Mutating a minibinder against an integron gene cassette protein

The target is a bacterial integron gene cassette protein, and the binder is a helical minibinder of 70 residues. All structures and changes in binding described here are predictions of a computational model, not observations.

Target sequence: MKDLLFVYVDVDDTLVEKTDEGDRPKPAVVRHVCELHKQGALLYCWSTGGEDHARATAQKLGIEGCFAGFLHKPHIFIDDQSAAEWPGFLHVRPDELQTFEDYRREVEKRAE

Starting binder: MRRSDYSEEERERIRKAIWDEGMNVLFKEFKEFRKEHPDASPEELDAFVDRAEDQIKARSRAKIRAALDA

Structure prediction before any mutation:
Amino acid sequence: MKDLLFVYVDVDDTLVEKTDEGDRPKPAVVRHVCELHKQGALLYCWSTGGEDHARATAQKLGIEGCFAGFLHKPHIFIDDQSAAEWPGFLHVRPDELQTFEDYRREVEKRAE
Amino acid sequence: MRRSDYSEEERERIRKAIWDEGMNVLFKEFKEFRKEHPDASPEELDAFVDRAEDQIKARSRAKIRAALDA
Repeated sequence: MKDLLFVYVDVDDTLVEKTDEGDRPKPAVVRHVCELHKQGALLYCWSTGGEDHARATAQKLGIEGCFAGFLHKPHIFIDDQSAAEWPGFLHVRPDELQTFEDYRREVEKRAE
Repeated sequence: MRRSDYSEEERERIRKAIWDEGMNVLFKEFKEFRKEHPDASPEELDAFVDRAEDQIKARSRAKIRAALDA
């Protein structure tokens, strides 16, 4: 399957680590976003801190251009299914990153 | 406003400004390092950020002492 891969990327404790002194980059995730973008994934960045926070953080990291858009995370998600029930849904933790090809394969498997 | 005559509110603002400046430098240095080392591994990037963060925080603590220490 060669369908476009849609990826939503969180900010706090994903792209950056929250510390008492401020936000610290999480380099593996930042690099990963750049790699997925180069490989043709369509990326969105979202945060409970809101669209402006997400955009500003991506700007500071130099990866704003990797994202097609920035969003506030929803408080309410109205759908007849939970995300876990969507065909092809995959939740990836920041410490369990895989390759673009692994994602494509797993998403296709789950979409069956 | 100078020396040890700063109010508690002024002290807080100065500390925050110095910390924010330092963390902005960290983001800038990380971005520059990635540009200069596009093939850097995740481990190399982590090591760079760790070293840069340590140095920047040490400088920020020194700046805070110099600005606010009585």

The site on the target comprises strand residues V16 and G22 to P25, the loop residue E21, and helical residues P27, A28, V30, R31, K60 and L61. It thus mixes nonpolar and charged side chains. Each round mutates the best design so far, called the incumbent, and is judged against it. Mutations always refer to the binder.

Round 1 makes S41G, at a loop serine that only grazes the target's R31. The variant is predicted to bind about as well as the incumbent and is not kept. Glycine grazes the same residue, suggesting that the serine side chain contributes little.

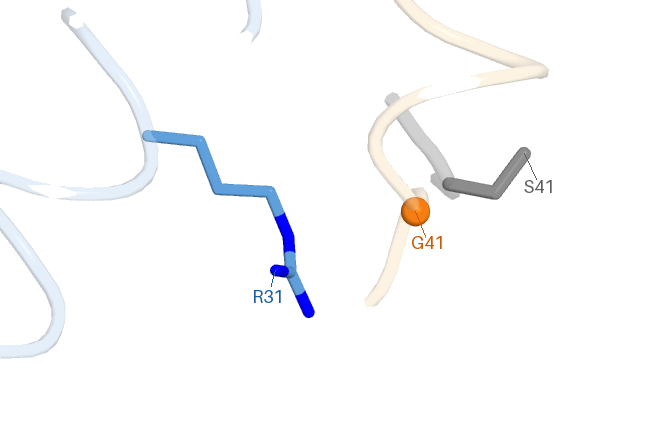
S41G beside the target's R31, with the old side chain in gray, the new one in orange and target residues in blue. Throughout, dashed lines are the polar contacts of just the one model drawn; the text counts only contacts that most of the models share.

Round 2 makes R34M in the first helix, where arginine lies against the target's V30 and hydrogen-bonds to its L61 backbone. The mutation is predicted to strengthen binding, and the variant becomes the incumbent. Methionine rests on the target's R31, while the binder's W19 gains a hydrogen bond to the target's E21 backbone and its K31 reaches the target's K60 and L61. Removing a positive charge near the target's R31 may help the helix settle.

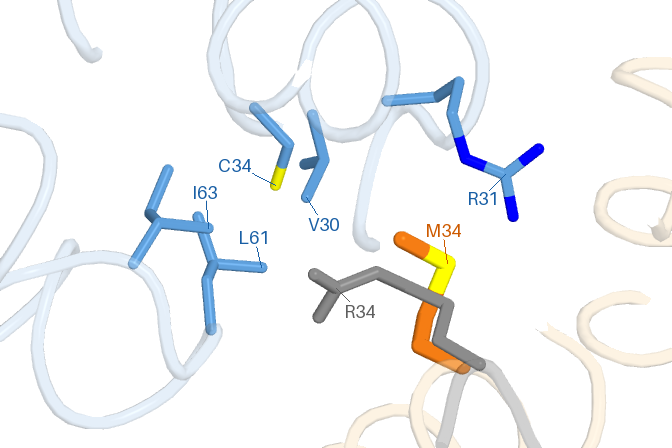
R34M with the target's V30, R31, C34, L61 and I63.

Round 3 makes K31L, replacing a first-helix lysine that touches the target's K60, L61 and G62. Set against the incumbent, its predicted binding is far inferior. The model cannot place the variant reliably, perhaps because this position needs a long, charged side chain.

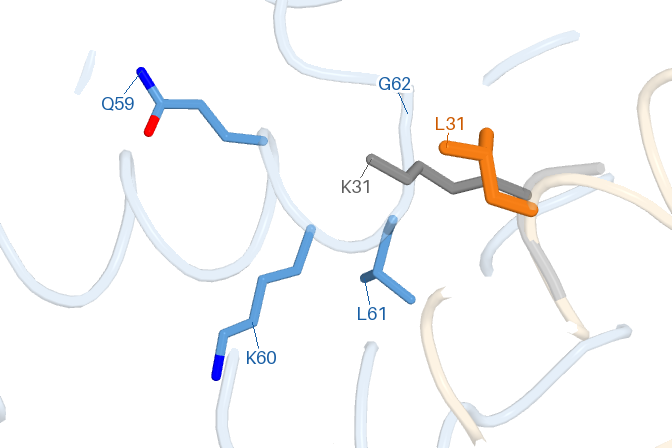
K31L with the target's Q59, K60, L61 and G62.

Round 4 combines M1Q, F27Y, F30L and E53W. M1 has no lasting contact. F27 sits among the target's V16, D23, P25, K60 and L61, F30 covers its P25, P27, V30 and L61, and E53, in the second helix, forms a salt bridge with its R24. The set keeps predicted affinity near baseline and is not retained. Tyrosine hydrogen-bonds to the target's D23 backbone, leucine holds only its P25 and P27, and tryptophan spreads over its T19 and G22 to R24. The binder's K31 loses its contacts, so gains and losses may cancel.

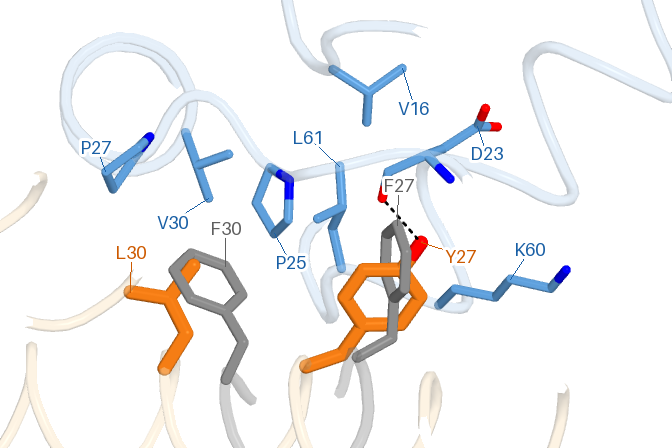
F27Y and F30L with the target's V16, D23, P25, P27, V30, K60 and L61.

Round 5 makes F27I, at the ring lodged among the target's V16, D23, P25, K60 and L61. I read the prediction as a large loss for binding. No dependable complex emerges, probably because a short, branched side chain cannot span the surface that an aromatic ring covers.

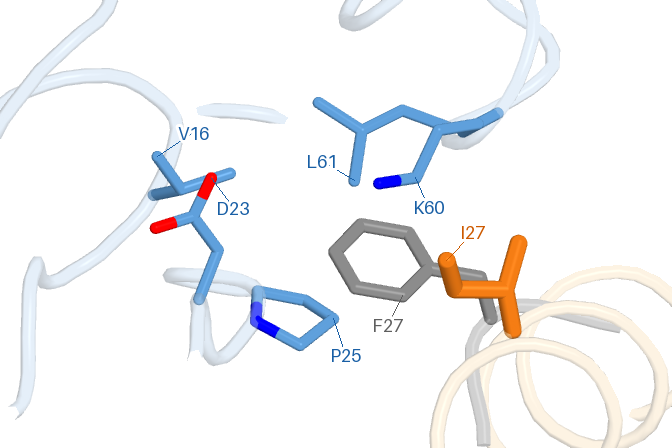
F27I laid onto the earlier design's pose, with the target's V16, D23, P25, K60 and L61.

Round 6 makes K57L, at a second-helix lysine that forms a salt bridge with the target's E21. The variant is predicted to bind less avidly than the incumbent. Leucine still touches that glutamate but cannot pair with its charge, and the binder's W19 loses its hydrogen bond there. Polar anchoring of this loop appears to matter.

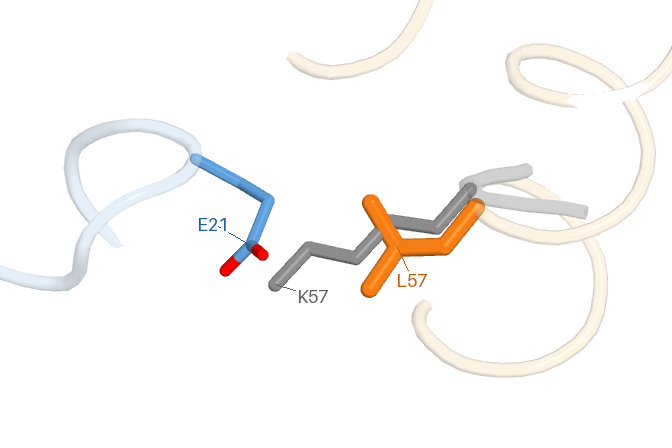
K57L with the target's E21.

Round 7 combines L26W, F30Y, M34I and E53D. L26 touches the target's P25, F30 its nonpolar patch from P25 to L61, M34 its R31 and E53 its R24. Together the mutations are predicted to weaken binding greatly. The binder's placement becomes uncertain. Crowding near the target's P25 is plausible, but no mutation can be singled out.

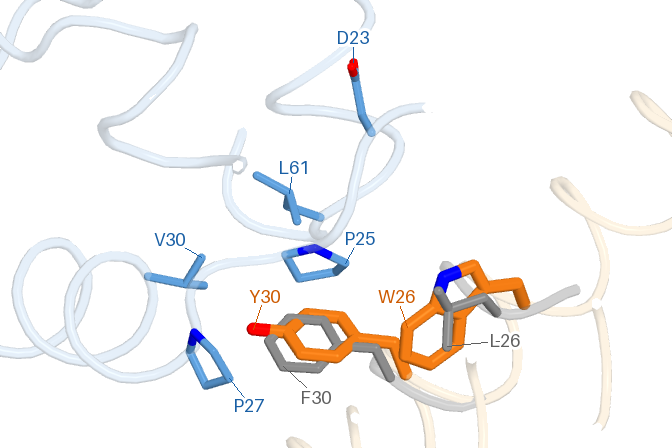
F30Y and L26W with the target's D23, P25, P27, V30 and L61.

Round 8 makes E53G, removing the glutamate paired with the target's R24. Its predicted binding proves superior, and it becomes the incumbent. Glycine makes no steady contact, but the binder's M23 now meets the target's G22 and its R61 forms a salt bridge with the target's E21. The vacated space may let the helices seat differently, at a benefit exceeding that of the lost ion pair.

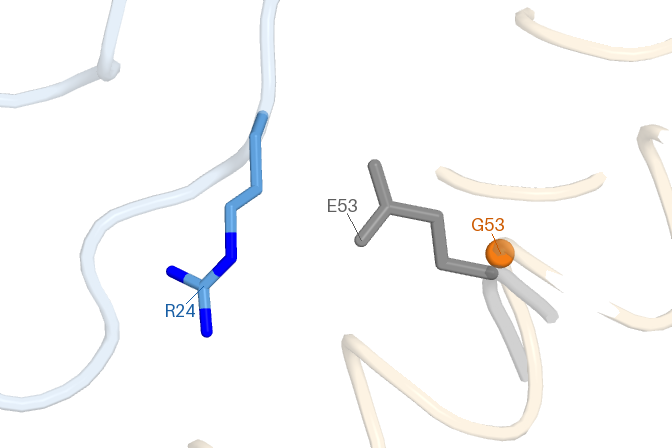
E53G with the target's R24.

Round 9 makes W19Y, at a first-helix tryptophan that leans on the target's E21 and hydrogen-bonds to its backbone. This sharply lowers predicted affinity. Tyrosine keeps the contact without the hydrogen bond. The binder's D46 and D50 also lose salt bridges to the target's R24, which pairs with the binder's D54 instead and lies near the like charge of its K57. The cost may lie in this wider rearrangement.

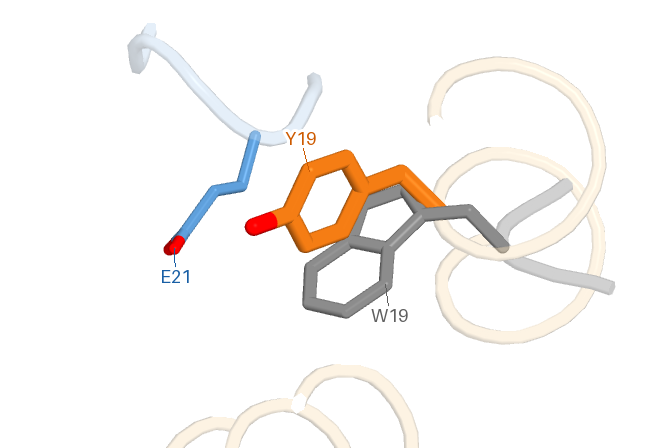
W19Y with the target's E21.

Round 10 combines F27I, P42Q, D50R and K57M. F27 occupies the hollow by the target's V16 and L61, P42 skims its A28 and R31, and D50 and K57 pair with its R24 and E21. The prediction amounts to a heavy loss for binding. No trustworthy arrangement is found. F27I, already damaging alone, could suffice, although both salt bridges are also forfeited.

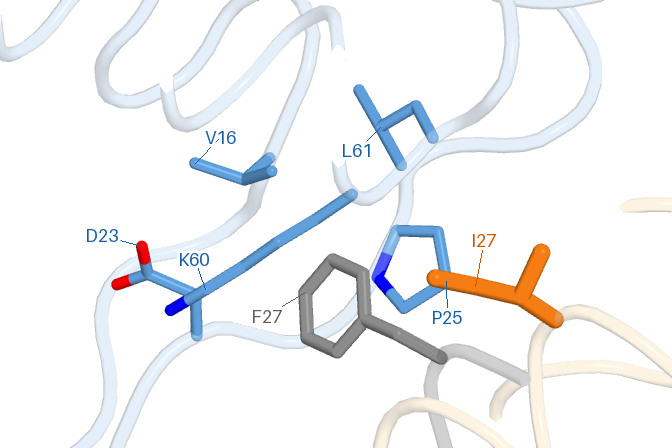
F27I with the target's V16, D23, P25, K60 and L61.

Round 11 makes F30E, at the ring covering the target's P25, P27, V30 and L61. The variant is expected to bind far less avidly than the incumbent. The model finds no convincing complex, presumably because a carboxylate would shed its water against a nonpolar surface that offers no partner.

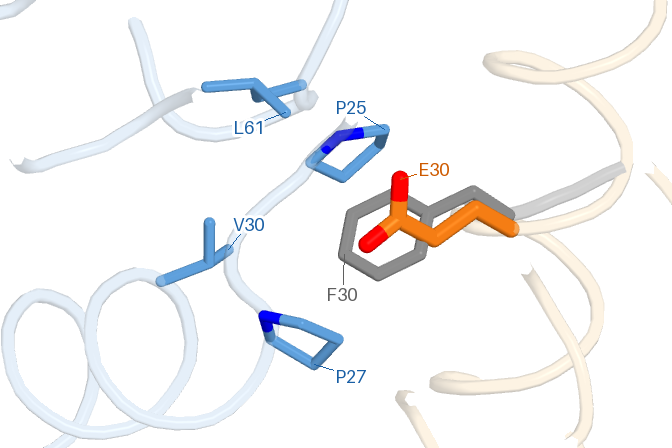
F30E laid onto the earlier design's pose, with the target's P25, P27, V30 and L61.

Round 12 makes A40Q, at a loop alanine whose backbone hydrogen-bonds to the target's R31. The mutation is predicted to leave binding much as it is and is not kept. The hydrogen bond persists, as suits an interaction that needs no particular side chain.

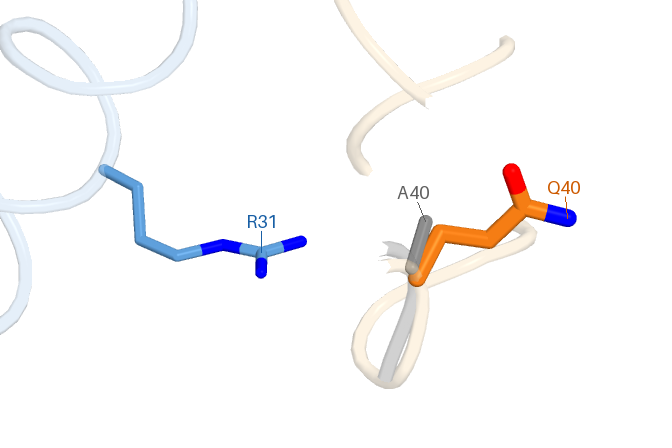
A40Q with the target's R31.

Round 13 combines M23I, F27L, P42L and D50E. M23 touches the target's G22, F27 fills the hollow beside its P25, P42 brushes its A28 and R31, and D50 pairs with its R24. Compared with the incumbent, predicted binding is much inferior. The variant has no reliable placement. Loss of the aromatic ring is a likely contributor, though it is not isolated.

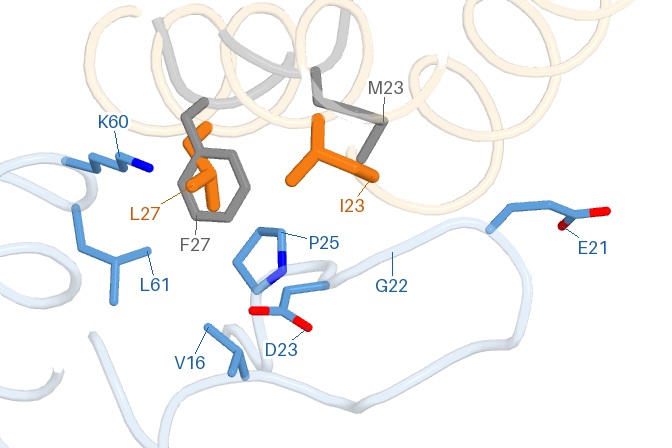
F27L and M23I with the target's V16, E21, G22, D23, P25, K60 and L61.

Round 14 combines F27N, F30L, K31S and D50M. The two phenylalanines cover the surface around the target's P25 and L61, K31 touches its K60 to G62, and D50 pairs with its R24. The set lowers predicted affinity severely. The complex is left unresolved, plausibly because several central side chains shrink at once.

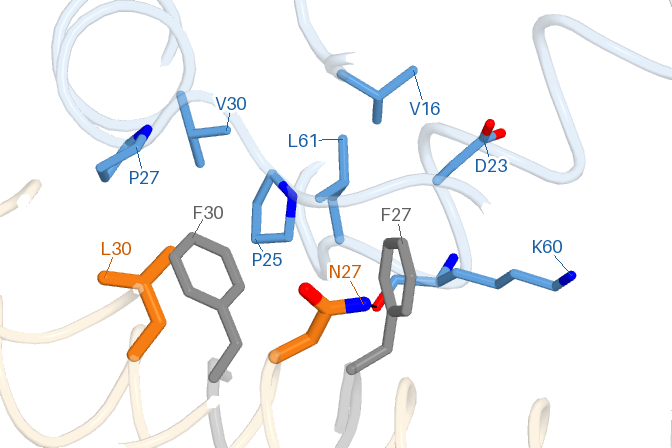
F27N and F30L with the target's V16, D23, P25, P27, V30, K60 and L61.

Round 15 makes P42F, at a proline opening the second helix that lightly touches the target's A28 and R31. I take the prediction as a loss for binding. Phenylalanine contacts both residues more fully, so the contacts do not explain the result. Proline may matter for shaping the start of the helix.

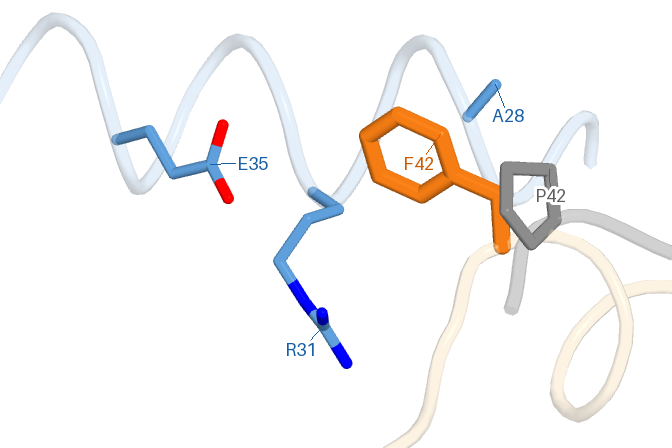
P42F with the target's A28, R31 and E35.

Round 16 combines W19Y, F27W, K31R and V49I. W19 hydrogen-bonds to the target's E21 backbone, F27 sits in the hollow by its V16 and L61, K31 touches its K60 to G62, and V49 lies against its R24. The variant is predicted to bind more avidly and becomes the incumbent. W27 retains the phenylalanine's contacts and adds a hydrogen bond to the target's D23 backbone, while I49 reaches the target's P25 and P27. Y19 still touches the target's E21, and the new arginine only brushes its K60. Fuller nonpolar coverage may explain the gain, but credit cannot be divided. W19Y, costly alone, is tolerated here, even though the binder's D46 and D50 again lose their salt bridges.

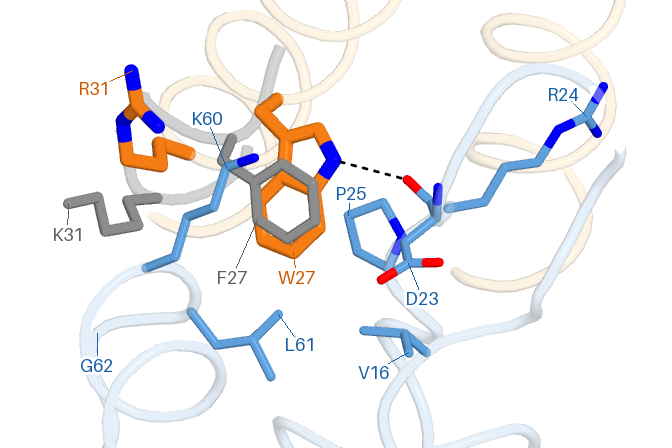
F27W and K31R with the target's V16, D23, R24, P25, K60, L61 and G62.

Round 17 combines Y19W, P38Y, L45M and D50N. Y19 touches the target's E21, the backbone of loop residue P38 hydrogen-bonds to its R31, L45 covers its P27, A28 and R31, and D50 grazes its R24. These changes are predicted to weaken binding markedly. The model cannot settle on a complex. Disturbance around the target's R31 is one possible cause.

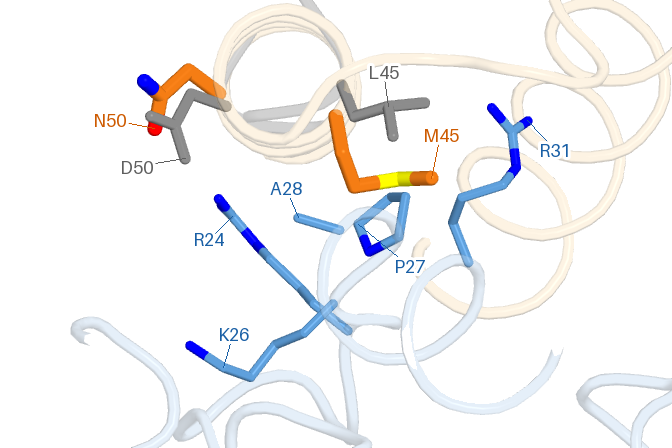
L45M and D50N laid onto the earlier design's pose, with the target's R24, K26, P27, A28 and R31.

Round 18 combines L26P, A40V, I49V and D50E. L26 lies against the target's R24, A40 skims its R31, I49 covers its P25 and P27, and D50 is marginally in touch with its R24. Set against the incumbent, the variant's computed binding is far inferior. No credible placement results. A proline within the first helix could distort it, although the mutations are not separated.

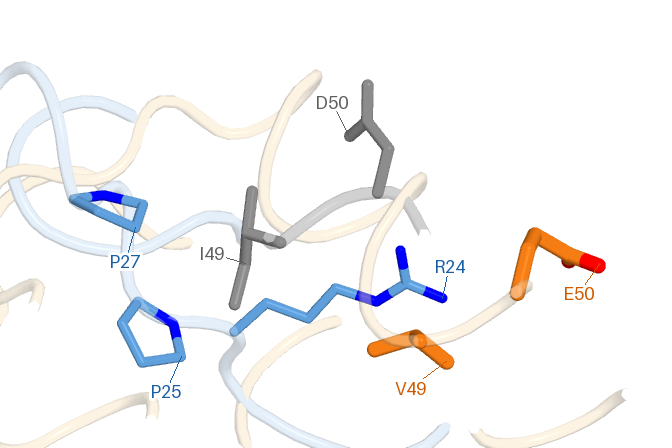
I49V and D50E laid onto the earlier design's pose, with the target's R24, P25 and P27.

The best design is that of round 16, carrying W19Y, F27W, K31R, R34M, V49I and E53G. It is predicted to bind far better than the starting design, with a confidently modelled interface.

Final binder: MRRSDYSEEERERIRKAIYDEGMNVLWKEFREFMKEHPDASPEELDAFIDRAGDQIKARSRAKIRAALDA

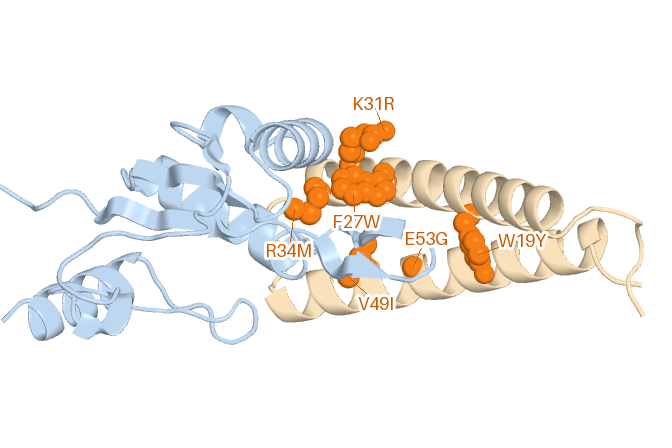
The whole final complex, with the target in pale blue, the binder in pale orange and side chains that differ from the start as orange spheres.

The predictions favor a binder built around aromatic rings at positions 27 and 30. The first fills the hollow formed by the target's V16, D23, P25, K60 and L61, where tryptophan can also donate a backbone hydrogen bond. The second covers the target's P25, P27, V30 and L61, with the binder's M34, L45 and I49 extending the nonpolar surface. At the margins, the predictions favor lysine at binder position 57 to pair with the target's E21, a long basic residue at 31, and glycine over glutamate at 53. In the best design, the binder's D54 pairs with the target's R24, and its loop backbone holds the target's R31. The predictions disfavor an aliphatic residue at 27, an acid at 30, leucine at 31 or 57, and phenylalanine at 42. Whether tyrosine can replace tryptophan at 19 depends on the mutations that accompany it.